# Shaping a nanobody to a PilZ domain

The target is a PilZ domain-containing protein from Methylobacterium, possibly a single domain of it: MQEERRIEPRTDTLKTGRLLIPGKREMFFCLTHNLSARGAKIEVEDPMRVPDEFDLVATEGAAMLRCRVLWRIGTKIGVVFI

The starting binder is a nanobody (VHH): QVQLQESGGGLVQPGGSLRLSCAASGRTISGYVASWFRQAPGKEREFVAVAPGSGQDNFYADSVQGRFTVSRDDAKNTVYLQMNSLKPEDTAVYYCAIKDARLSTNEYQYWGQGTQVTVSS

The site is a surface of target strands, including Lys41, Arg68 and the stretch from Leu70 to Ile73, bordered by loop residues such as Arg38 and Asp52. In the starting model, the binder's Val33 in CDR1 rests on target Leu70, while its Val50, Pro52 and Phe59 in CDR2 gather around target Trp71. Framework Phe47 meets target Ile73. In CDR3, Lys99 and Asn106 hydrogen-bond to the target backbone at Leu70 and Arg72, respectively.

All structures and changes in binding here are predictions, not measurements. Residues are numbered sequentially along each chain, not by an antibody scheme. Every substitution is made in the binder, and each design is compared with the reference, the best design up to that point.

## The loops facing Arg38 and Asp52

The first design changes serine 54 to tryptophan, which seems to hurt predicted binding. Ser54, in CDR2, only grazes target Arg38. With tryptophan there, the model cannot place the binder with confidence, so there are no new contacts to examine. The large, rigid ring may be hard to accommodate.

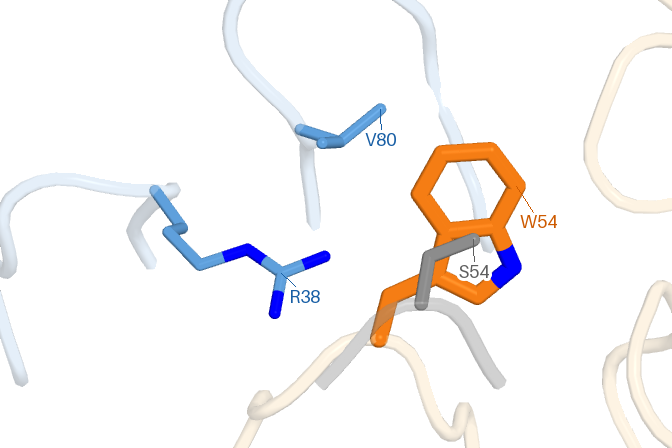
Serine 54 to tryptophan near target Arg38 and Val80, with the old side chain in gray, the new one in orange and target residues in blue. Here and below, any dashes link polar atoms that lie close in one sampled model; the description keeps to bonds found in a majority of the models.

With serine 104 changed to arginine, the binder is predicted to underperform the reference. Ser104, in CDR3, lies against target Asp52, so a positive charge might look attractive. Yet no reliable binding arrangement emerges. A salt bridge needs suitable geometry as well as opposite charges, and arginine may be too long for this spot.

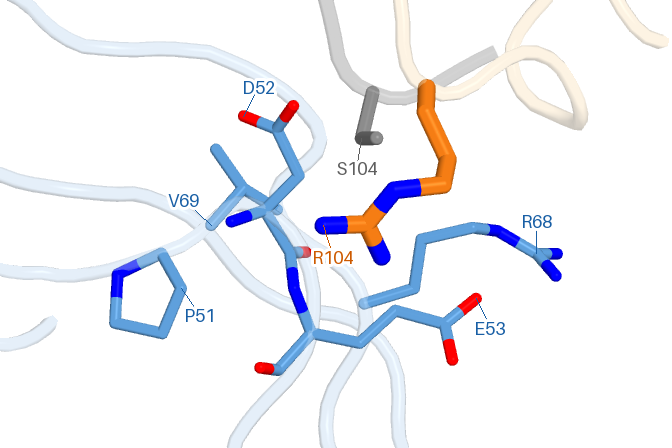
Serine 104 to arginine, laid onto the earlier design's pose, near target Asp52, Glu53 and Arg68.

It would seem that changing serine 54 to leucine leaves predicted affinity higher. Where serine hardly reaches target Arg38, leucine settles against target Leu70. The gain plausibly comes from burying nonpolar surface with a side chain smaller and more adaptable than tryptophan. This design becomes the reference.

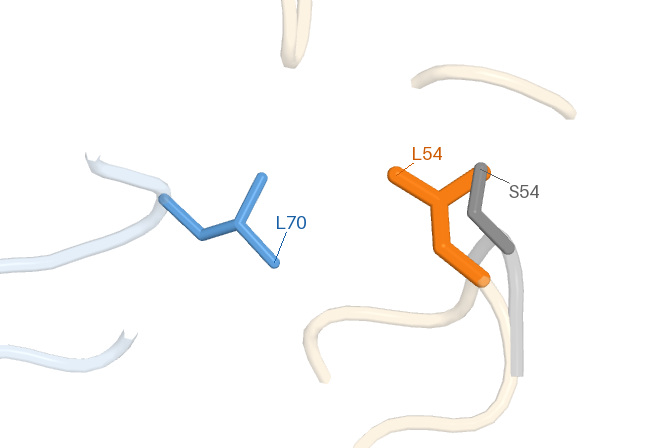
Serine 54 to leucine beside target Leu70.

## CDR1 and CDR3 along the target strand

If valine 33 is changed to leucine, the target is expected to find the binder a far looser partner. Val33 already rests on target Leu70, and the leucine variant has no dependable pose. Both side chains are hydrophobic, but leucine is longer and branches farther from the backbone, which suggests that this contact depends on a close fit.

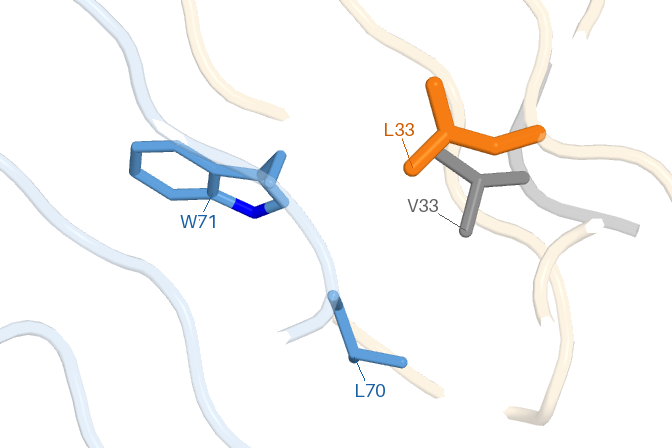
Valine 33 to leucine near target Leu70 and Trp71.

Predicted binding is about the same after three substitutions made together: arginine 102 to isoleucine, serine 104 to glycine and asparagine 106 to aspartate. Position 102 only brushes target Arg68 with either side chain, and glycine loses most of the contact with target Asp52. Asp106 keeps asparagine's contact with target Arg72 and adds a salt bridge, but also brings its negative charge close to target Asp52. Elsewhere, binder Gln56 regains a hydrogen bond to the backbone of target Arg38. Gains and losses may cancel, and the reference is retained.

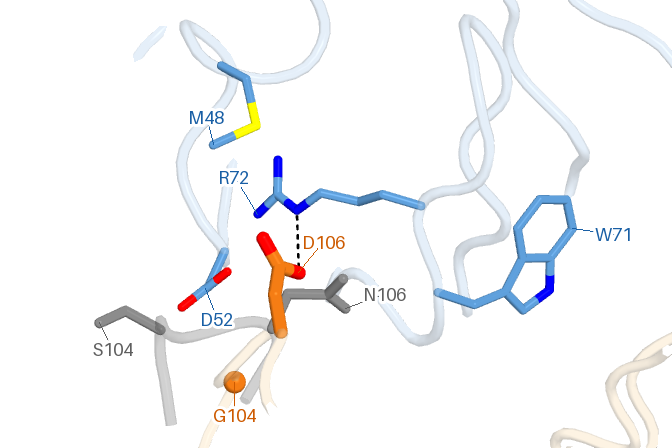
Asparagine 106 to aspartate and serine 104 to glycine near target Asp52, Trp71 and Arg72.

## CDR2 across the strand surface

The next design combines glutamine 56 to leucine, phenylalanine 59 to tyrosine and serine 104 to alanine, a set that seems to help predicted binding. Gln56 lies on target Leu70, whereas Leu56 fits against target Arg38, Gly39 and Val80. Binder Leu54 also shifts from Leu70 to Val80. Tyr59 preserves phenylalanine's contacts with target Lys41, Trp71, Ile73 and Lys76, and Ala104 touches target Glu53 in place of Asp52. The nonpolar cluster around Val80 is an appealing explanation, but this design alone cannot assign the credit. All three substitutions are carried into the new reference.

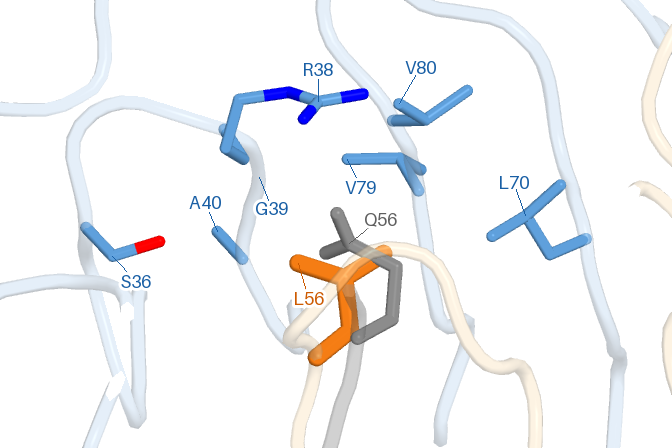
Glutamine 56 to leucine among target Arg38, Gly39, Leu70 and Val80.

With tyrosine 59 returned to phenylalanine, the binder roughly matches the reference in predicted binding. Either ring spans target Lys41, Trp71, Ile73 and Lys76. The hydroxyl group therefore appears dispensable, and is unlikely to explain the preceding gain. Tyr59 stays.

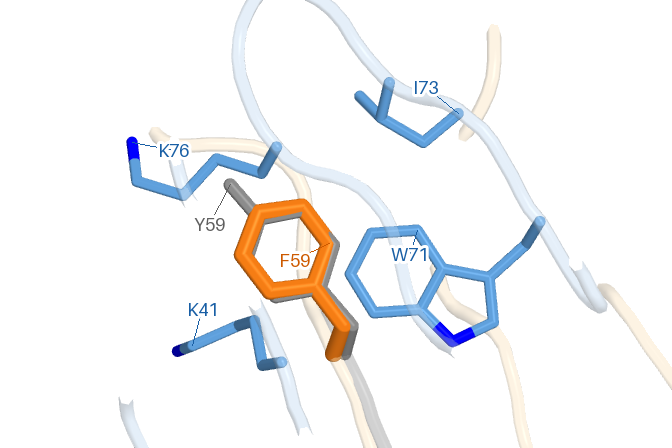
Tyrosine 59 to phenylalanine against target Lys41, Trp71, Ile73 and Lys76.

Combining tyrosine 59 to phenylalanine, lysine 99 to tyrosine and leucine 103 to isoleucine would seem to leave predicted affinity far lower. The model finds no convincing pose. Since Phe59 is tolerated alone, suspicion falls on the CDR3 substitutions. Lys99 lies against target Leu70 and hydrogen-bonds to its backbone, whereas Leu103 merely skims target Arg68. Losing the lysine is the likelier cause, although the two are not tested separately.

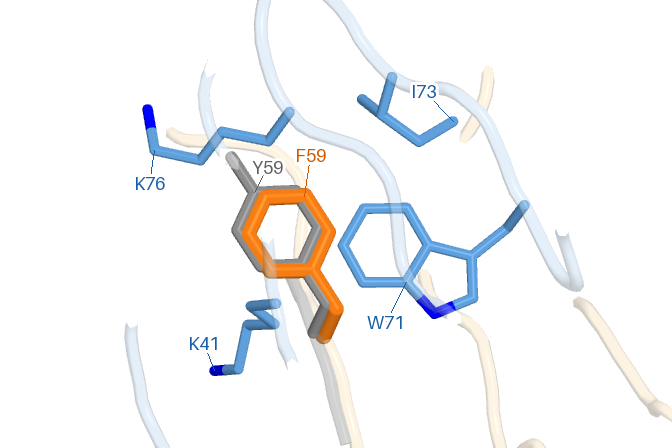
Tyrosine 59 to phenylalanine near target Lys41, Trp71, Ile73 and Lys76.

If tyrosine 59 is changed to valine, the modelled partnership becomes much looser. Valine still touches target Trp71 and Ile73 but no longer reaches Lys41 or Lys76, and binder Leu56 loses target Val80. A flat aromatic ring can cover both hydrophobic residues and the nonpolar stems of lysines, a span that valine is apparently too short to bridge.

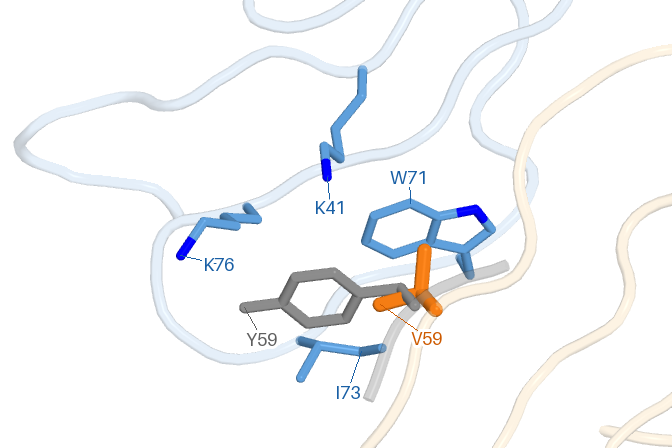
Tyrosine 59 to valine near target Lys41, Trp71, Ile73 and Lys76.

Computed binding after changing proline 52 to leucine is far weaker. Binder Pro52 sits against target Trp71, and without it the complex cannot be modelled confidently. Proline both presents a compact ring to the tryptophan and restricts the CDR2 backbone. Leucine may disturb either role.

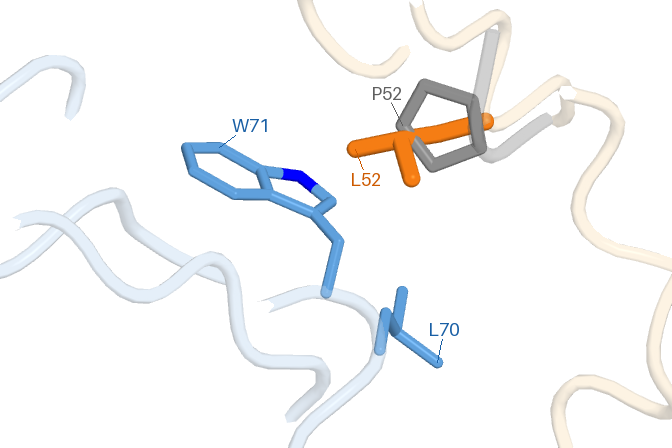
Proline 52 to leucine, laid onto the earlier design's pose, near target Leu70 and Trp71.

## The rim and the patch around Trp71

Changing arginine 102 to glutamine seems not to matter for predicted binding. In the reference, binder Arg102 hydrogen-bonds to target Arg68 through its own backbone, and Gln102 does the same. A main-chain contact can survive a change of side chain, which probably explains the tolerance. Arg102 is kept.

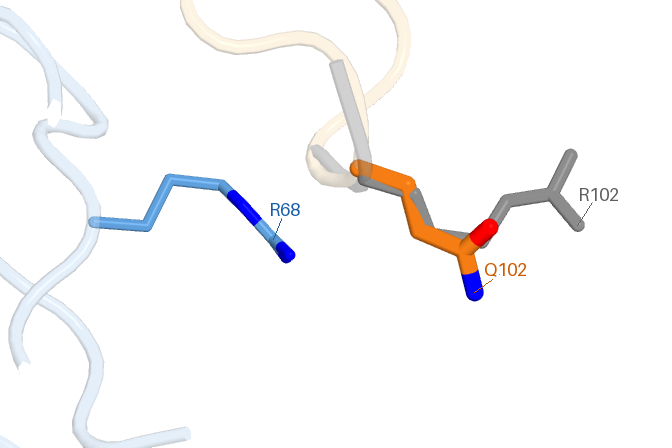
Arginine 102 to glutamine beside target Arg68.

With tyrosine 59 changed to leucine, the binder is predicted to fall far short of the reference. Like valine, leucine keeps target Trp71 and Ile73 but gives up Lys41 and Lys76, and binder Leu56 again parts from target Val80. A longer aliphatic side chain thus appears no substitute for the breadth of a ring.

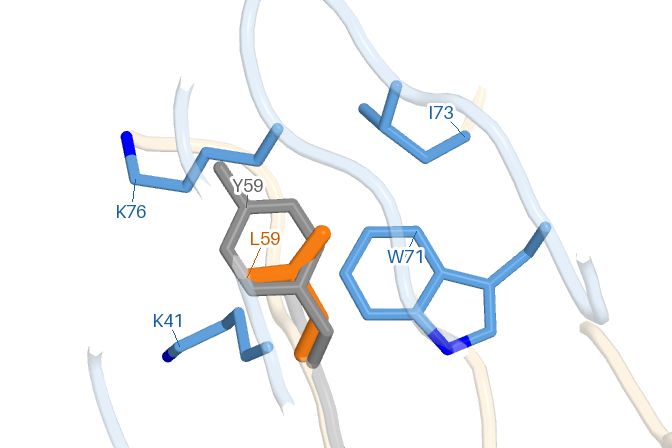
Tyrosine 59 to leucine near target Lys41, Trp71, Ile73 and Lys76.

It would seem that changing aspartate 57 to asparagine leaves predicted affinity about where it was. Binder Asp57, in CDR2, touches target Asn34 and hydrogen-bonds to it, while Asn57 keeps the contact without the bond. That bond probably contributes little, as is common where water can compete for polar groups. The reference is unchanged.

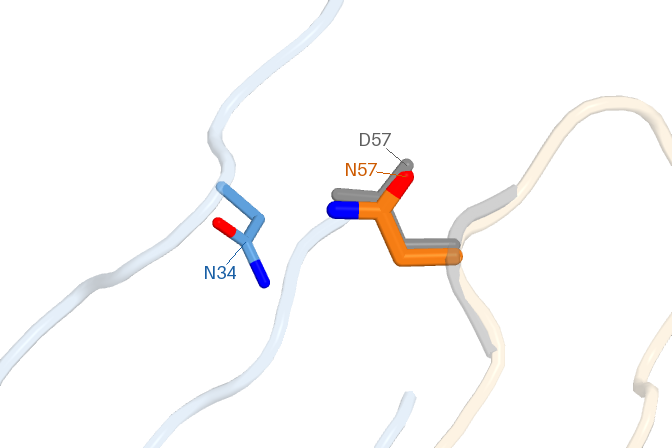
Aspartate 57 to asparagine beside target Asn34.

If tyrosine 59 is changed to arginine, the target is expected to hold the binder far more loosely. The contacts with target Lys41, Trp71, Ile73 and Lys76 give way to an uncertain pose. Arginine has length, but it lacks an aromatic ring and would bring a positive charge near the target's lysines, where repulsion is likely.

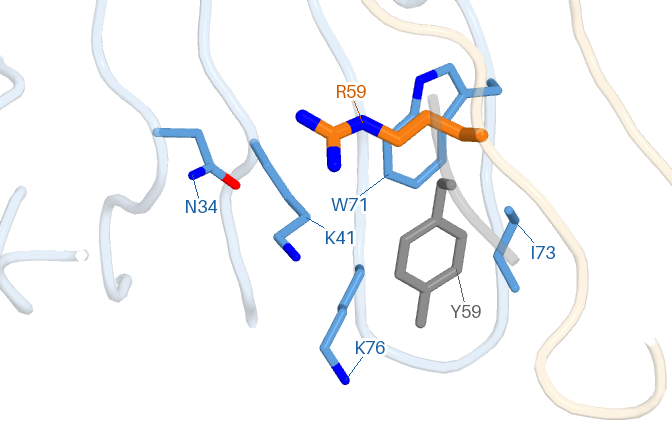
Tyrosine 59 to arginine near target Lys41, Trp71, Ile73 and Lys76.

Predicted binding after returning alanine 104 to serine is essentially the same. The contact moves from target Glu53 back to Asp52, and either small residue seems to serve, so Ala104 stays. The reversions at 59 and 104 are each neutral, leaving glutamine 56 to leucine as the probable source of the gain when the three were introduced together.

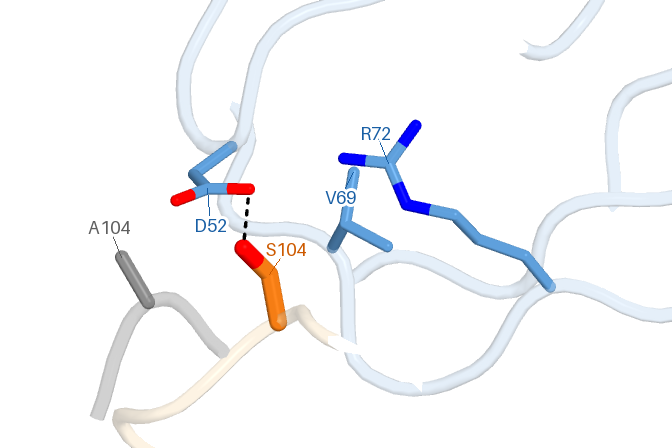
Alanine 104 to serine, with the old binder laid onto the new pose, near target Asp52, Val69 and Arg72.

## Around Leu70 and Val80

Changing alanine 101 to tryptophan seems to help predicted binding. In the reference, this CDR3 alanine makes only glancing contact with target Arg68 and Leu70. Tryptophan reaches target Val80, which binder Leu54 and Leu56 already touch, and probably extends the buried nonpolar patch. Unlike position 54, this position appears to have room for the large ring. The design becomes the reference.

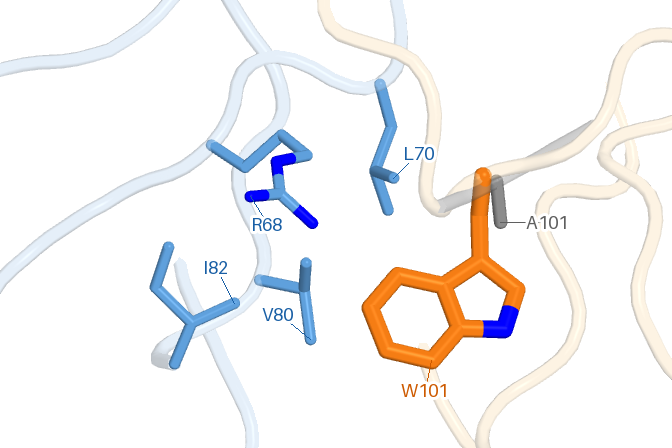
Alanine 101 to tryptophan near target Arg68, Leu70, Val80 and Ile82.

With valine 33 to isoleucine, valine 50 to glutamate and proline 52 to leucine all in place, the binder is predicted to underperform the reference by a wide margin. The original residues cover target Leu70 and Trp71, and the variant yields no trustworthy complex. Leu52 is already damaging alone in an earlier design. A charged glutamate against Trp71 could add to the harm, but neither it nor Ile33 can be judged separately.

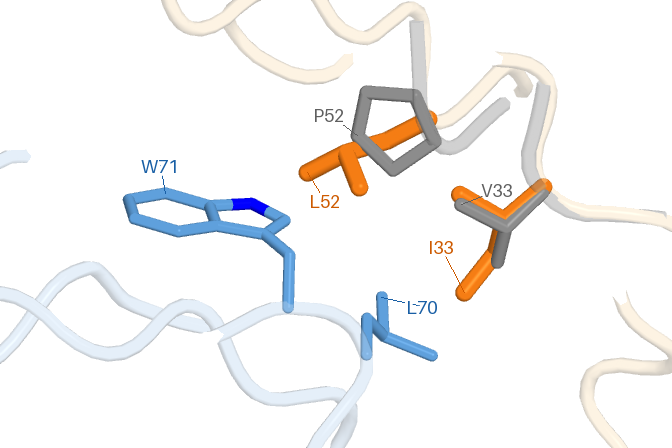
Proline 52 to leucine and valine 33 to isoleucine, laid onto the earlier design's pose, near target Leu70 and Trp71.

Changing valine 50 to phenylalanine would seem to leave predicted affinity much lower. Binder Val50 is already in contact with target Trp71, and the model cannot settle on a pose with the larger residue. Aromatic rings often pair well, but this one probably crowds a space that valine fills.

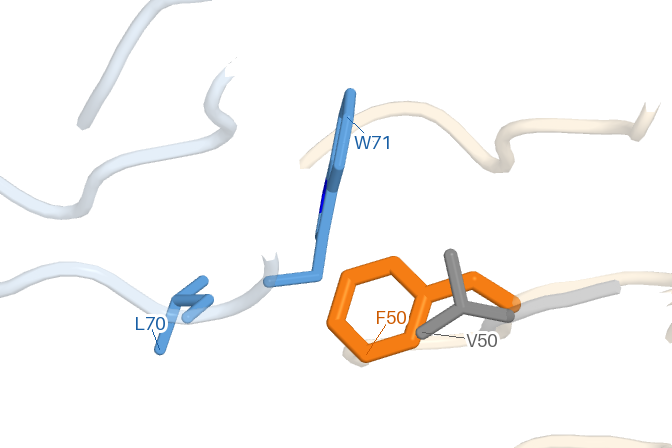
Valine 50 to phenylalanine near target Leu70 and Trp71.

If leucine 54 to histidine, leucine 56 to methionine and aspartate 57 to glutamate are engineered together, the predicted result is a far looser partner. His54 trades contact with target Val80 for a backbone hydrogen bond to target Arg38. Met56 keeps target Arg38 and Gly39 but exchanges Val80 for Leu70, while Glu57 preserves the hydrogen bond to target Asn34. No single substitution can be blamed, but the withdrawal of CDR2 from Val80 is a plausible cause. The reference stands.

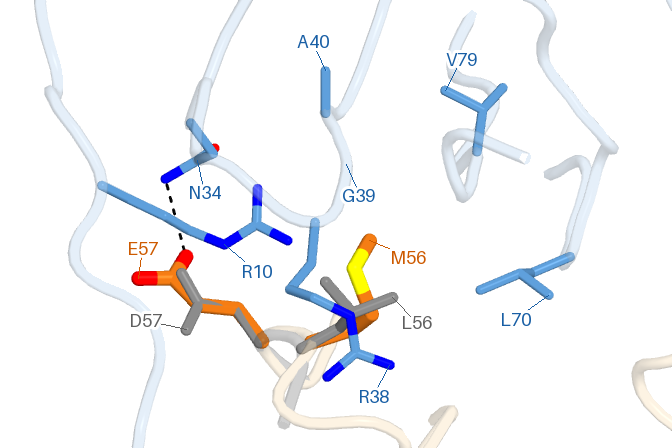
Leucine 56 to methionine and aspartate 57 to glutamate, with the old binder laid onto the new pose, near target Asn34, Arg38, Gly39 and Leu70.

## The assembled interface

The best design overall carries serine 54 to leucine, glutamine 56 to leucine, phenylalanine 59 to tyrosine, alanine 101 to tryptophan and serine 104 to alanine. It is predicted to bind far better than the starting nanobody, with moderate confidence in the modelled interface.

Its sequence is: QVQLQESGGGLVQPGGSLRLSCAASGRTISGYVASWFRQAPGKEREFVAVAPGLGLDNYYADSVQGRFTVSRDDAKNTVYLQMNSLKPEDTAVYYCAIKDWRLATNEYQYWGQGTQVTVSS

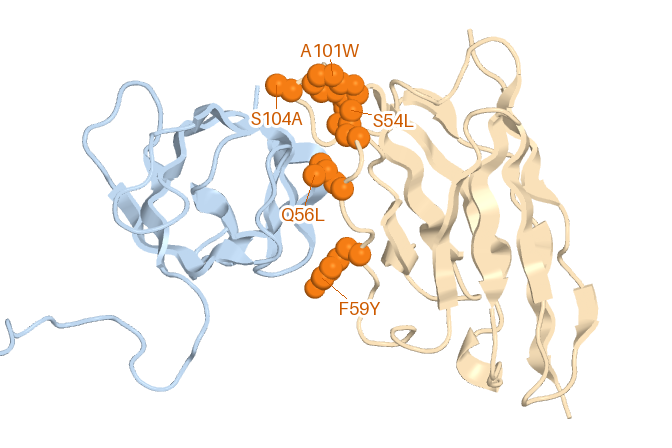
The whole final complex, with the target in pale blue, the binder in pale orange and side chains that differ from the start as orange spheres.

## What this target wants

The predictions favor a close-fitting core over target Leu70 and Trp71, formed by the binder's compact Val33, Val50 and Pro52. Binder position 59 calls for an aromatic ring, tyrosine or phenylalanine, spanning target Lys41, Trp71, Ile73 and Lys76. The predicted gains gather around target Val80, covered by the binder's Leu54, Leu56 and Trp101.

Binder Lys99 seems worth keeping for its hydrogen bond to the target backbone, though it is never varied alone. The rim is more forgiving: the binder accepts aspartate or asparagine at 57, arginine or glutamine at 102, and serine or alanine at 104.

The predictions argue against larger side chains at binder positions 33, 50 and 52, aliphatic or positively charged residues at 59, tryptophan at 54 and arginine at 104. They favor adding nonpolar surface where the binder falls short of the target, while preserving the shapes that already fit.